A phenylalanine stands on a surface helix of a carbonic anhydrase from Polyporales, an order of fungi, and its ring offers a nonpolar resting place for a partner protein. The partner here is a helical minibinder of 70 residues, altered one mutation at a time, with each mutant compared against the current lead, the best design to that point. All structures are computed rather than measured, as is every judgment of whether a mutation strengthens, weakens or preserves binding.

The target sequence: MATTVLNSTESPSYPEPTPIVLTRLLDQNEKWAEAHSELFPMGPQTPKVLWFGCADSRVPESVITDSIPGVIFTHRNIANQFHPEDDSAVSVLAYAVEHVKVEHIIVVGHTDCGGVKASADTAATQSPPFSRATALERWLATLTEFAWSVGPGSDITELVEANVRMQVVNVLSSEVLEHEWKLRDVHVHGWVYDLATGKLRDLGISAGRKGPVQY

The starting binder: MSLDYKVLFFLIRKYGLEVLDLVKDLIPEVPKKGKKPTAKEIKKALDKRIKGVPEEDKEEFVEQIKKLFK

In silico complex, binder last:
């Protein structure tokens, strides 16, 4: 074989070995697909739930709810923020309610949230205005201002819950829901995933087009 | 609708997180009526959600909540 010795300064013509982390994911997926062969070929999706959660790798909605593909429509971002100017979050919400016709939107925070901790640390050590120099700082800016407005004395878990309450208000106030509620009810909920136990907790803050909802 | 975060965070800092519960109570009334919450609706939600607000402060609170619901 002469291809690797043809030019010592040339990039290899061979593919690089696939990193073991990637090979393991593909191998695990193949085993998973075989173990769930009865699900395939899949039909059109009909989820009744939009999960609006954090990107934290420890909180994957379908894994922690033991759900098969197709059950949960999903959006995840840093610290489960619903920014009204964020086309990504707004587009997911609009598609979920207007086209998929989900019946429930669940804002899900989690304990030990890195974004909440970062914002809390900034709010505890600085005063407004807070830095907006990086994309992450701009993304977290309203959470940092929110943490500052809540004030000292809250631990991180309390701030995680407060953030979920704030994002539920943001979703409830959206133009997407304002328009859809003229046609049908859609309920918004707030949950927190506890990384210490692996359990979800309902904060009891559910609301629909007629106001608060008890379950 | 669009919420004015500067007003909201000022109210949270002054009156606490119960402001979020109050705002949540008021949101469904806005779409149904096509207008901002009325002073009567805001005072009712205030009495329900936030204890201990002096009577002399209630008119300013109403003005701030109306600003919140641009």
């Amino acid at each position: 074989m002469a291809t690797t010795v043809l030019n010592s300064t040339e990039s290899p013509s061979y593919p690089e070995p696939t990193p073991i982390v990637l090979t393991r994911l593909l191998d695990q997926n193949e085993k998973w697909a075989e173990a769930h062969s009865e699900l395939f070929p899949m039909g059109p999706q009909t989820p009744k739930v939009l999960w609006f959660g954090c990107a934290d790798s420890r909180v994957p909605e379908s894994v922690i709810t033991d759900s098969i593909p197709g059950v949960i429509f999903t959006h995840r971002n840093i610290a489960n923020q619903f920014h009204p100017e964020d086309d990504s979050a707004v587009s997911v919400l609009a598609y979920a309610v207007e086209h998929v016709k989900v019946e429930h939107i669940i804002v899900v925070g989690h304990t030990d949230c890195g974004g909440v901790k970062a914002s809390a640390d900034t709010a505890a050590t600085q005063s407004p205005p807070f830095s907006r120099a990086t994309a992450l700082e701009r993304w977290l800016a309203t959470l940092t201002e929110f943490a500052w407005s809540v004030g000292p004395g809250s631990d991180i878990t309390e701030l995680v819950e407060a953030n979920v309450r704030m994002q539920v208000v943001n979703v409830l106030s959206s133009e997407v829901l304002e328009h859809e509620w003229k046609l049908r009810d859609v309920h918004v909920h707030g949950w927190v995933y506890d990384l210490a136990t692996g359990k979800l907790r309902d904060l009891g803050i559910s609301a629909g087009r007629k106001g608060p909802v008890q379950y | 609708m669009s919420l004015d975060y500067k007003v909201l965070f000022f109210l949270i800092r002054k009156y606490g997180l119960e402001v979020l519960d109050l705002v949540k109570d008021l949101i469904p009334e806005v779409p149904k009526k096509g207008k901002k919450p009325t002073a009567k609706e805001i005072k009712k939600a205030l009495d329900k959600r936030i204890k201990g607000v002096p009577e002399e402060d209630k008119e300013e609170f109403v003005e701030q909540i109306k600003k919140l619901f641009k």

The phenylalanine is the target's F146. In the starting complex, the binder's first helix covers it and the nearby M166, while the second runs from there past V169, L172 and S173 toward a loop near the target's C-terminus. Every target residue named below has a three-digit number, and every binder residue has one or two digits.

The mutation K24A shortens a lysine in the binder's second helix that lies against the target's L172 and A207 and hydrogen-bonds to the backbone of I205. It would seem from the prediction that K24A leaves affinity for the target higher, and the mutant becomes the current lead. Alanine touches only I205, while the binder's D25 reaches P212 and P28 trades K210 for W181. A plausible reading is that holding a charge beside nonpolar side chains costs more than the hydrogen bond repays.

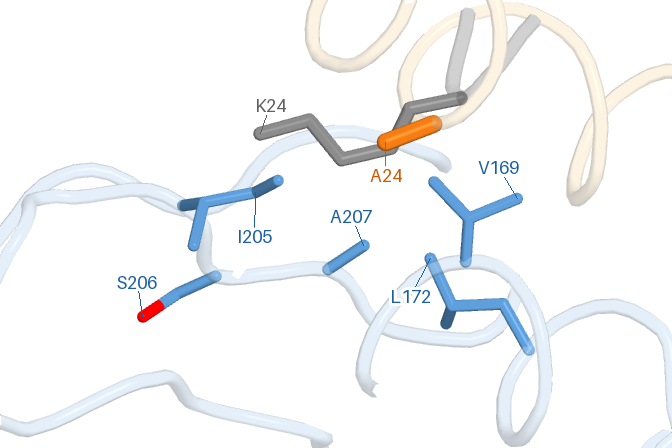
K24A beside the target's L172, I205 and A207, with the old side chain in gray, the new one in orange and target residues in blue. Each close-up shows one of several predicted models, with close polar atoms joined by dashes; the text follows the consensus of the predictions, so the two can differ.

A24M replaces that alanine, which touches I205 alone, with a long, uncharged side chain. Of the two, the current lead and the A24M mutant, the better predicted binder is the mutant, which takes over as lead. Methionine rests on V169, L172 and I205. Elsewhere I12 gains V150, and the new contacts with P212 and W181 lapse. The likely benefit is that methionine fills a hydrophobic patch with roughly the reach of lysine and none of its charge.

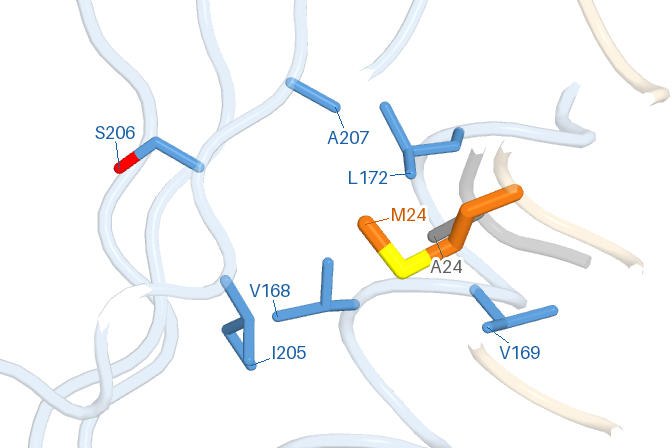
A24M among the target's V168, V169, L172 and I205.

M24E puts a carboxylate where methionine meets V169, L172 and I205. In the M24E mutant, predicted recognition of the target is far poorer, so methionine stays. Glutamate retains only L172, and in the first helix both Y5 and L8 part from the target's M166. The patch probably offers an acid nothing to make up for lost hydration. With lysine also trailing alanine, it appears to disfavor charge of either sign.

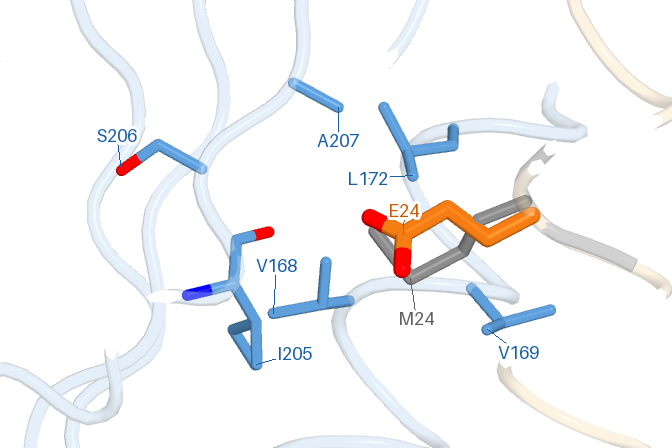
M24E with the target's V169, L172 and I205.

Farther along the second helix, P31H exchanges a proline that leans on the target's E178. Computed binding after P31H improves greatly, and the current lead now carries both M24 and H31. Histidine hydrogen-bonds to the backbone of L172 and lies against S173, E178 and W181. The binder's P28 also settles on W181 and R209, although M1 gives up its backbone hydrogen bond to E178. The imidazole seems well matched to this mixed surface, since it has a flat face for the tryptophan and a donor for the backbone carbonyl, both of which proline lacks.

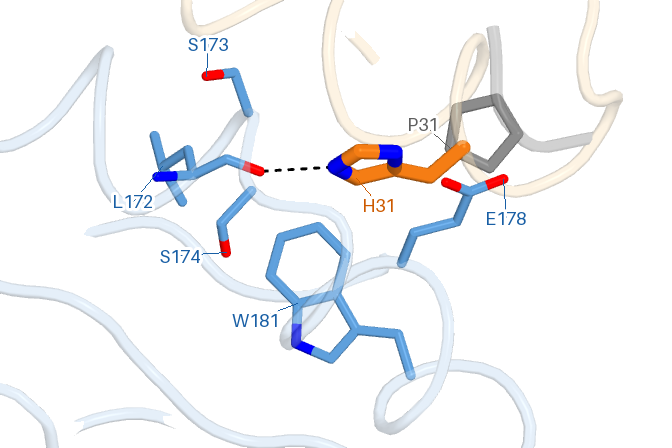
P31H with the target's L172, S173, E178 and W181.

K48A trims a lysine in the third helix that only grazes the target's P212. For K48A the computed call is no real difference, and the lead is unchanged. Alanine has no lasting contact with the target, which suggests that the lysine's glancing touch contributes little.

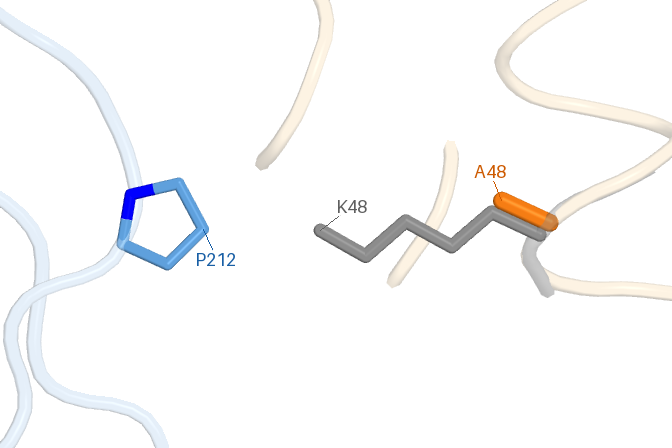
K48A near the target's P212.

P28R substitutes a long, cationic side chain for the proline that nestles against the target's W181, R209 and G211. Per the model, P28R probably impairs recognition of the target, and it is set aside. Arginine touches G211 and P212 but leaves W181 and R209, while L20 loses V169 and H31 loses S173. Proline rings often sit well on tryptophan, and a flexible chain may be unable to reproduce that fit or to hold the neighboring residues in place.

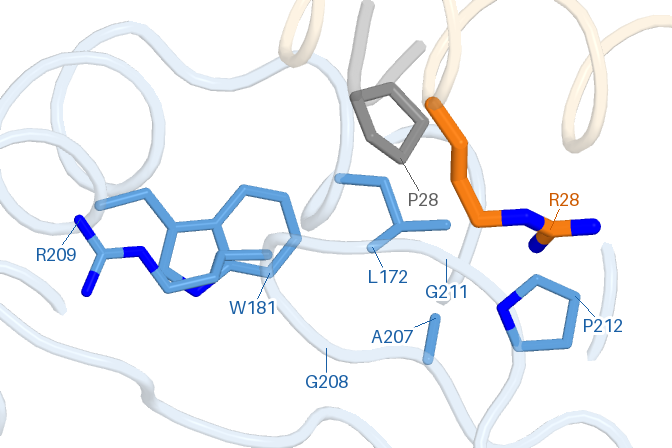
P28R with the target's W181, R209, G211 and P212.

D25E lengthens by one methylene an aspartate in the second helix that just brushes the target's P212. It would seem that D25E leaves predicted affinity where it was, so the lead keeps aspartate. Glutamate does reach P212 more fully, but a charged side chain meeting a proline at the rim of the interface presumably buries too little surface to matter.

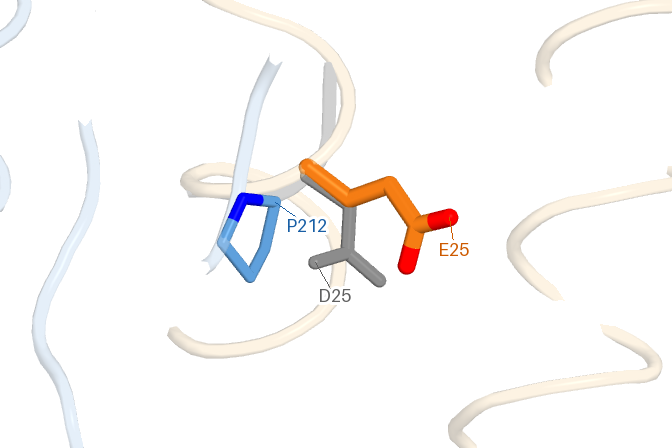
D25E beside the target's P212.

In the first helix, F9L removes an aromatic ring that spans the target's E145, F146, S149 and M166. Of the two, the current lead and the F9L mutant, neither is predicted to be the better binder, and phenylalanine is retained. Leucine keeps E145, F146 and S149 but misses M166, and the binder's Y5 switches its hydrogen bond from N170 to the backbone of T142. Aromaticity appears dispensable here so long as a sizable nonpolar group covers F146.

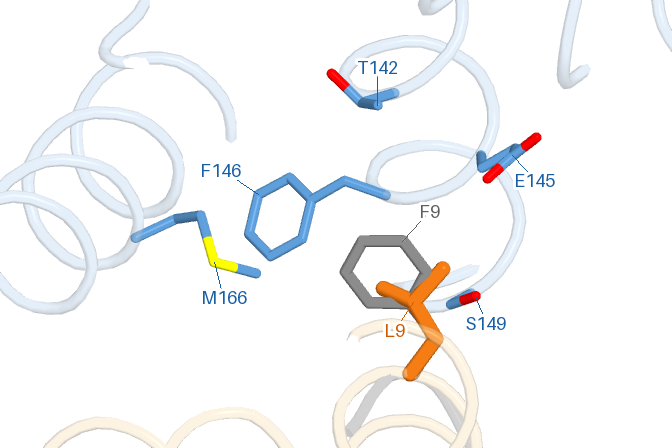
F9L with the target's E145, F146, S149 and M166.

One helical turn away, I12Y enlarges an isoleucine seated on the target's F146, S149 and V150. In the I12Y mutant, modelled recognition is poorer, and the mutation is dropped. Tyrosine still meets F146 and V150, and L17 and M24 pick up R165. However, Y5 and L8 lose M166, and R13 loses its hydrogen bond to the backbone of W148. Losses spread along the first helix suggest that the ring is too bulky and pries that helix out of position.

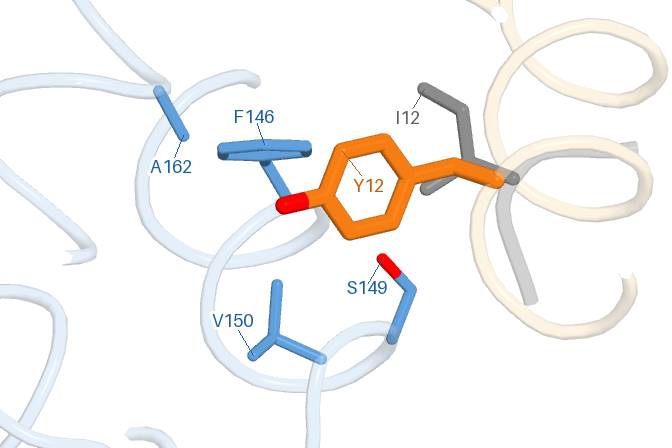
I12Y with the target's F146, S149 and V150.

M1L alters the binder's N-terminal residue, which rests on the target's S173 and shares a backbone-to-backbone hydrogen bond with it. Predicted binding after M1L remains comparable, and the lead stands. Leucine preserves both interactions, though I27 slips off S173. A main-chain hydrogen bond needs no particular side chain, which may explain the tolerance.

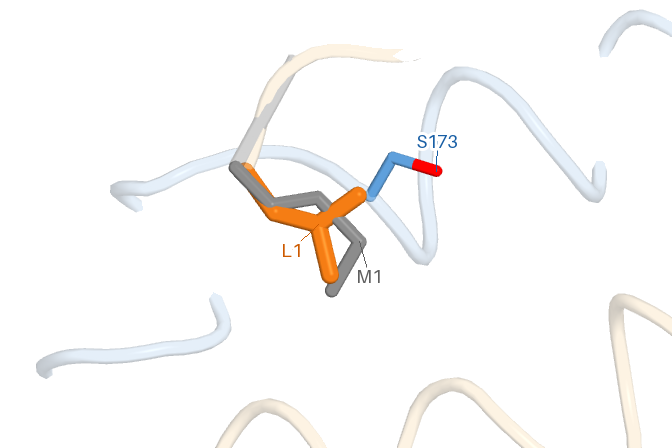
M1L at the target's S173.

I27M replaces a branched side chain in the second helix, lying on the target's L172 and S173, with a linear one. For I27M the computed call is weaker binding, so isoleucine remains. Methionine touches the same residues and P28 gains K210, while M1 no longer rests on S173 and I12 leaves S149. These small shifts do not clearly explain the result; perhaps the stiffer isoleucine holds a closer fit.

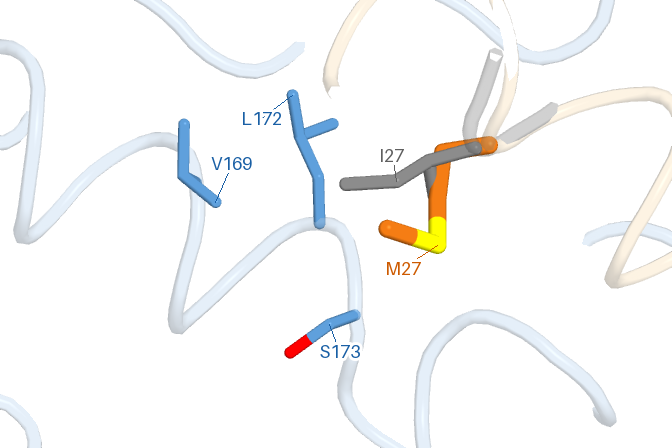
I27M with the target's V169, L172 and S173.

M1F brings an aromatic ring to the N-terminus, where methionine has its contact and backbone hydrogen bond with the target's S173. Per the model, M1F probably leaves recognition intact, and it is not carried forward. Phenylalanine lies on S173 without the hydrogen bond. Even that bond, then, appears to count for little, perhaps because a chain end is mobile and exposed to water.

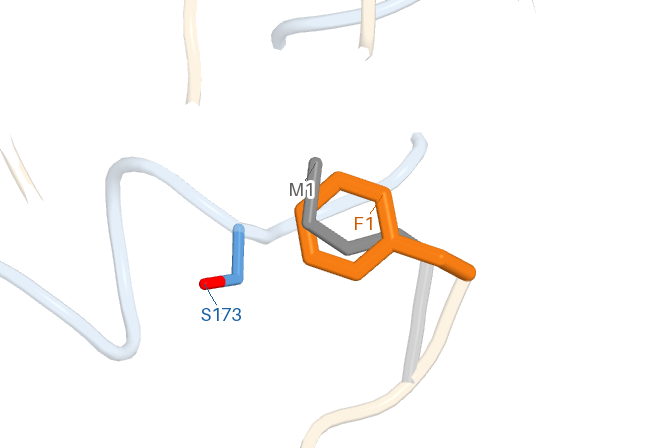
M1F at the target's S173.

L17S puts a small polar residue in place of a second-helix leucine that touches the target's F146, V150 and A162. It would seem that L17S leaves computed affinity about unchanged, and the lead keeps leucine. Serine makes no persistent contact, and the only gain is M24 meeting R165. The contacts do not account for this tolerance, though F9, I12 and L20 may cover F146 well enough without help.

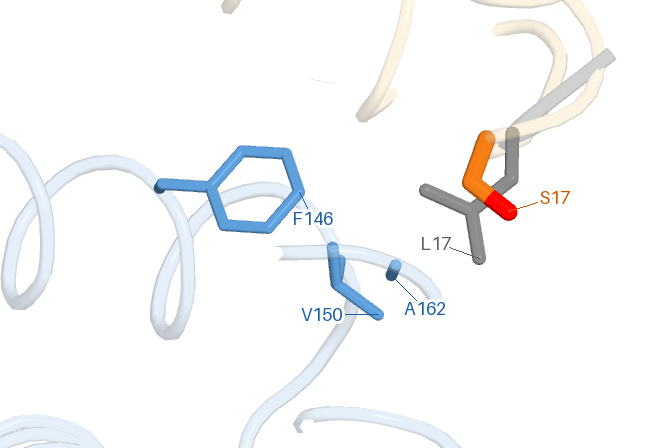
L17S with the target's F146, V150 and A162.

F9S makes a similar exchange at the phenylalanine that covers the target's E145, F146, S149 and M166. Of the two, the current lead and the F9S mutant, the lead is expected to bind better, and it stays. Serine hydrogen-bonds to E145 but reaches none of the others, and Y5 loses its bond to N170. Since leucine is tolerated despite also missing M166 and losing that bond, the likely cost is the loss of nonpolar cover over F146 and S149.

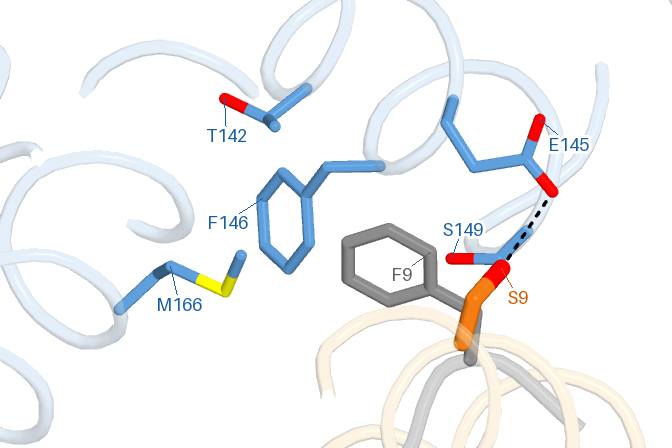
F9S with the target's E145, F146, S149 and M166.

L46Q changes a third-helix leucine that has no regular contact with the target. In the L46Q mutant, predicted recognition is intact, and the lead does not change. Glutamine likewise stays clear of the target, and the one difference is that I12 leaves S149. The position probably lies too far from the interface to have much influence.

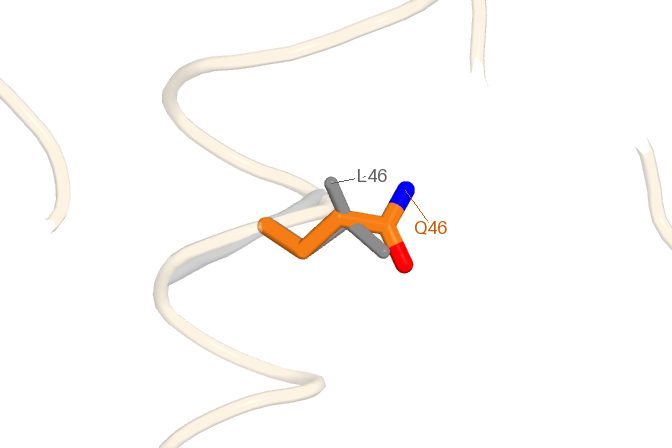
L46Q, with no target residue close enough to be drawn.

K48R keeps the positive charge of the lysine that skims the target's P212 but changes its shape. Modelled binding after K48R remains comparable, and lysine is kept. Arginine finds no stable partner on the target. As alanine fares much the same, neither length nor charge seems important here.

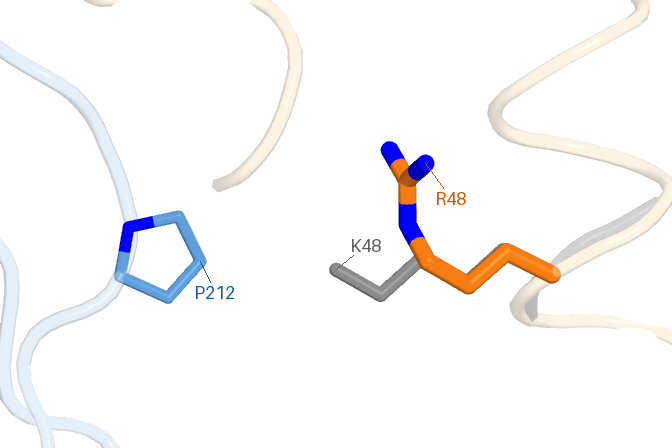
K48R near the target's P212.

P28E introduces an acid at the proline that sits on the target's W181, R209 and G211. For P28E the computed call is far weaker binding, and it is rejected. Glutamate abandons all of those partners to touch A207 and hydrogen-bond to the backbone of G208, and H31 again loses S173. No salt bridge forms with R209. The new hydrogen bond is apparently poor compensation for losing the ring against W181 and bringing a carboxylate into that space.

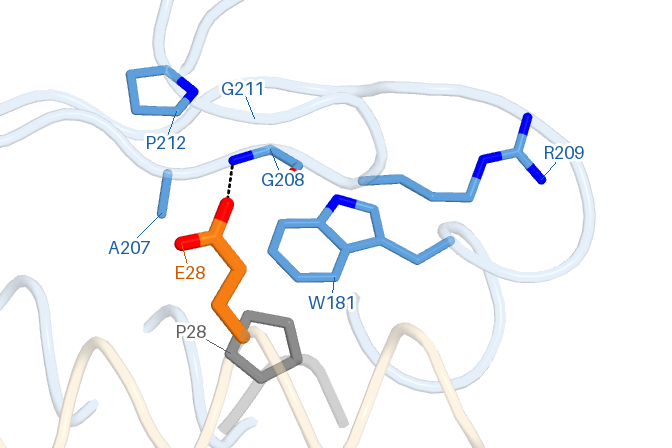
P28E with the target's W181, A207, G208 and R209.

P28G strips away the ring that the same proline presents to W181, R209 and G211. Per the model, P28G probably impairs recognition, so proline stays. Glycine scarcely reaches R209 and G211 and misses W181, while L20 loses V169 and both I27 and H31 lose S173. Because glycine adds neither bulk nor charge, the result suggests that proline itself contributes, through its packing, its rigidity or both.

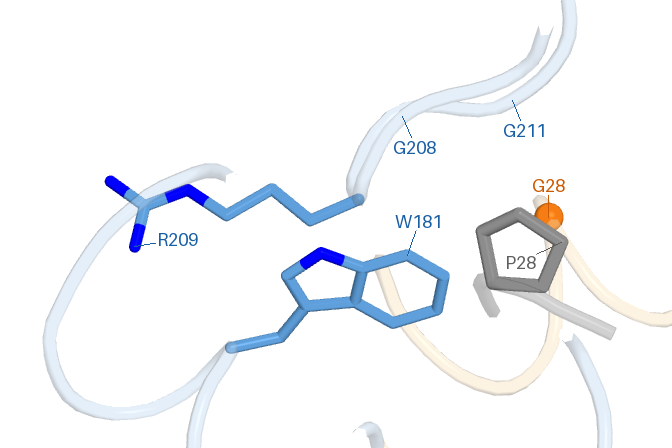
P28G with the target's W181, R209 and G211.

The best design overall is therefore the lead established by P31H. It differs from the start by K24M and P31H, is predicted to bind far better, and has a confidently modelled interface, in which M24 lies on the target's V168, V169 and L172.

Its sequence: MSLDYKVLFFLIRKYGLEVLDLVMDLIPEVHKKGKKPTAKEIKKALDKRIKGVPEEDKEEFVEQIKKLFK

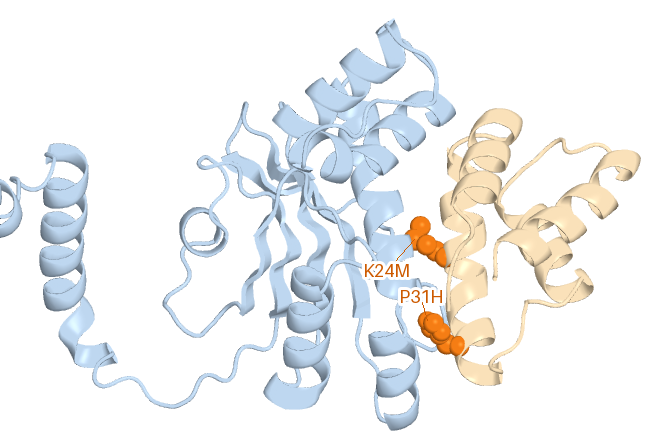
The final complex, with the target in pale blue, the binder in pale orange and the side chains that differ from the start as orange spheres.

The predictions favor a binder that covers two neighboring parts of this target. Around F146 and M166, they favor a substantial hydrophobic residue at binder position 9, either phenylalanine or leucine rather than serine, and isoleucine rather than the bulkier tyrosine at 12. Y5, L8 and L20 also rest on M166, R13 bonds to the backbone of W148, and D21 forms a salt bridge with R165, but none of these is varied, so their importance is untested.

From V169 to W181, the predictions favor a long, uncharged side chain such as methionine at 24, the branched isoleucine at 27, proline at 28, and histidine at 31, where it can both lie on W181 and bond to the backbone of L172. Positions 1, 17, 25, 46 and 48 accept the substitutions tried with no clear predicted gain or loss. What the predictions most disfavor is charge at 24 or 28, above all glutamate, and more generally the exchange of close nonpolar packing at 9 or 28 for an isolated hydrogen bond.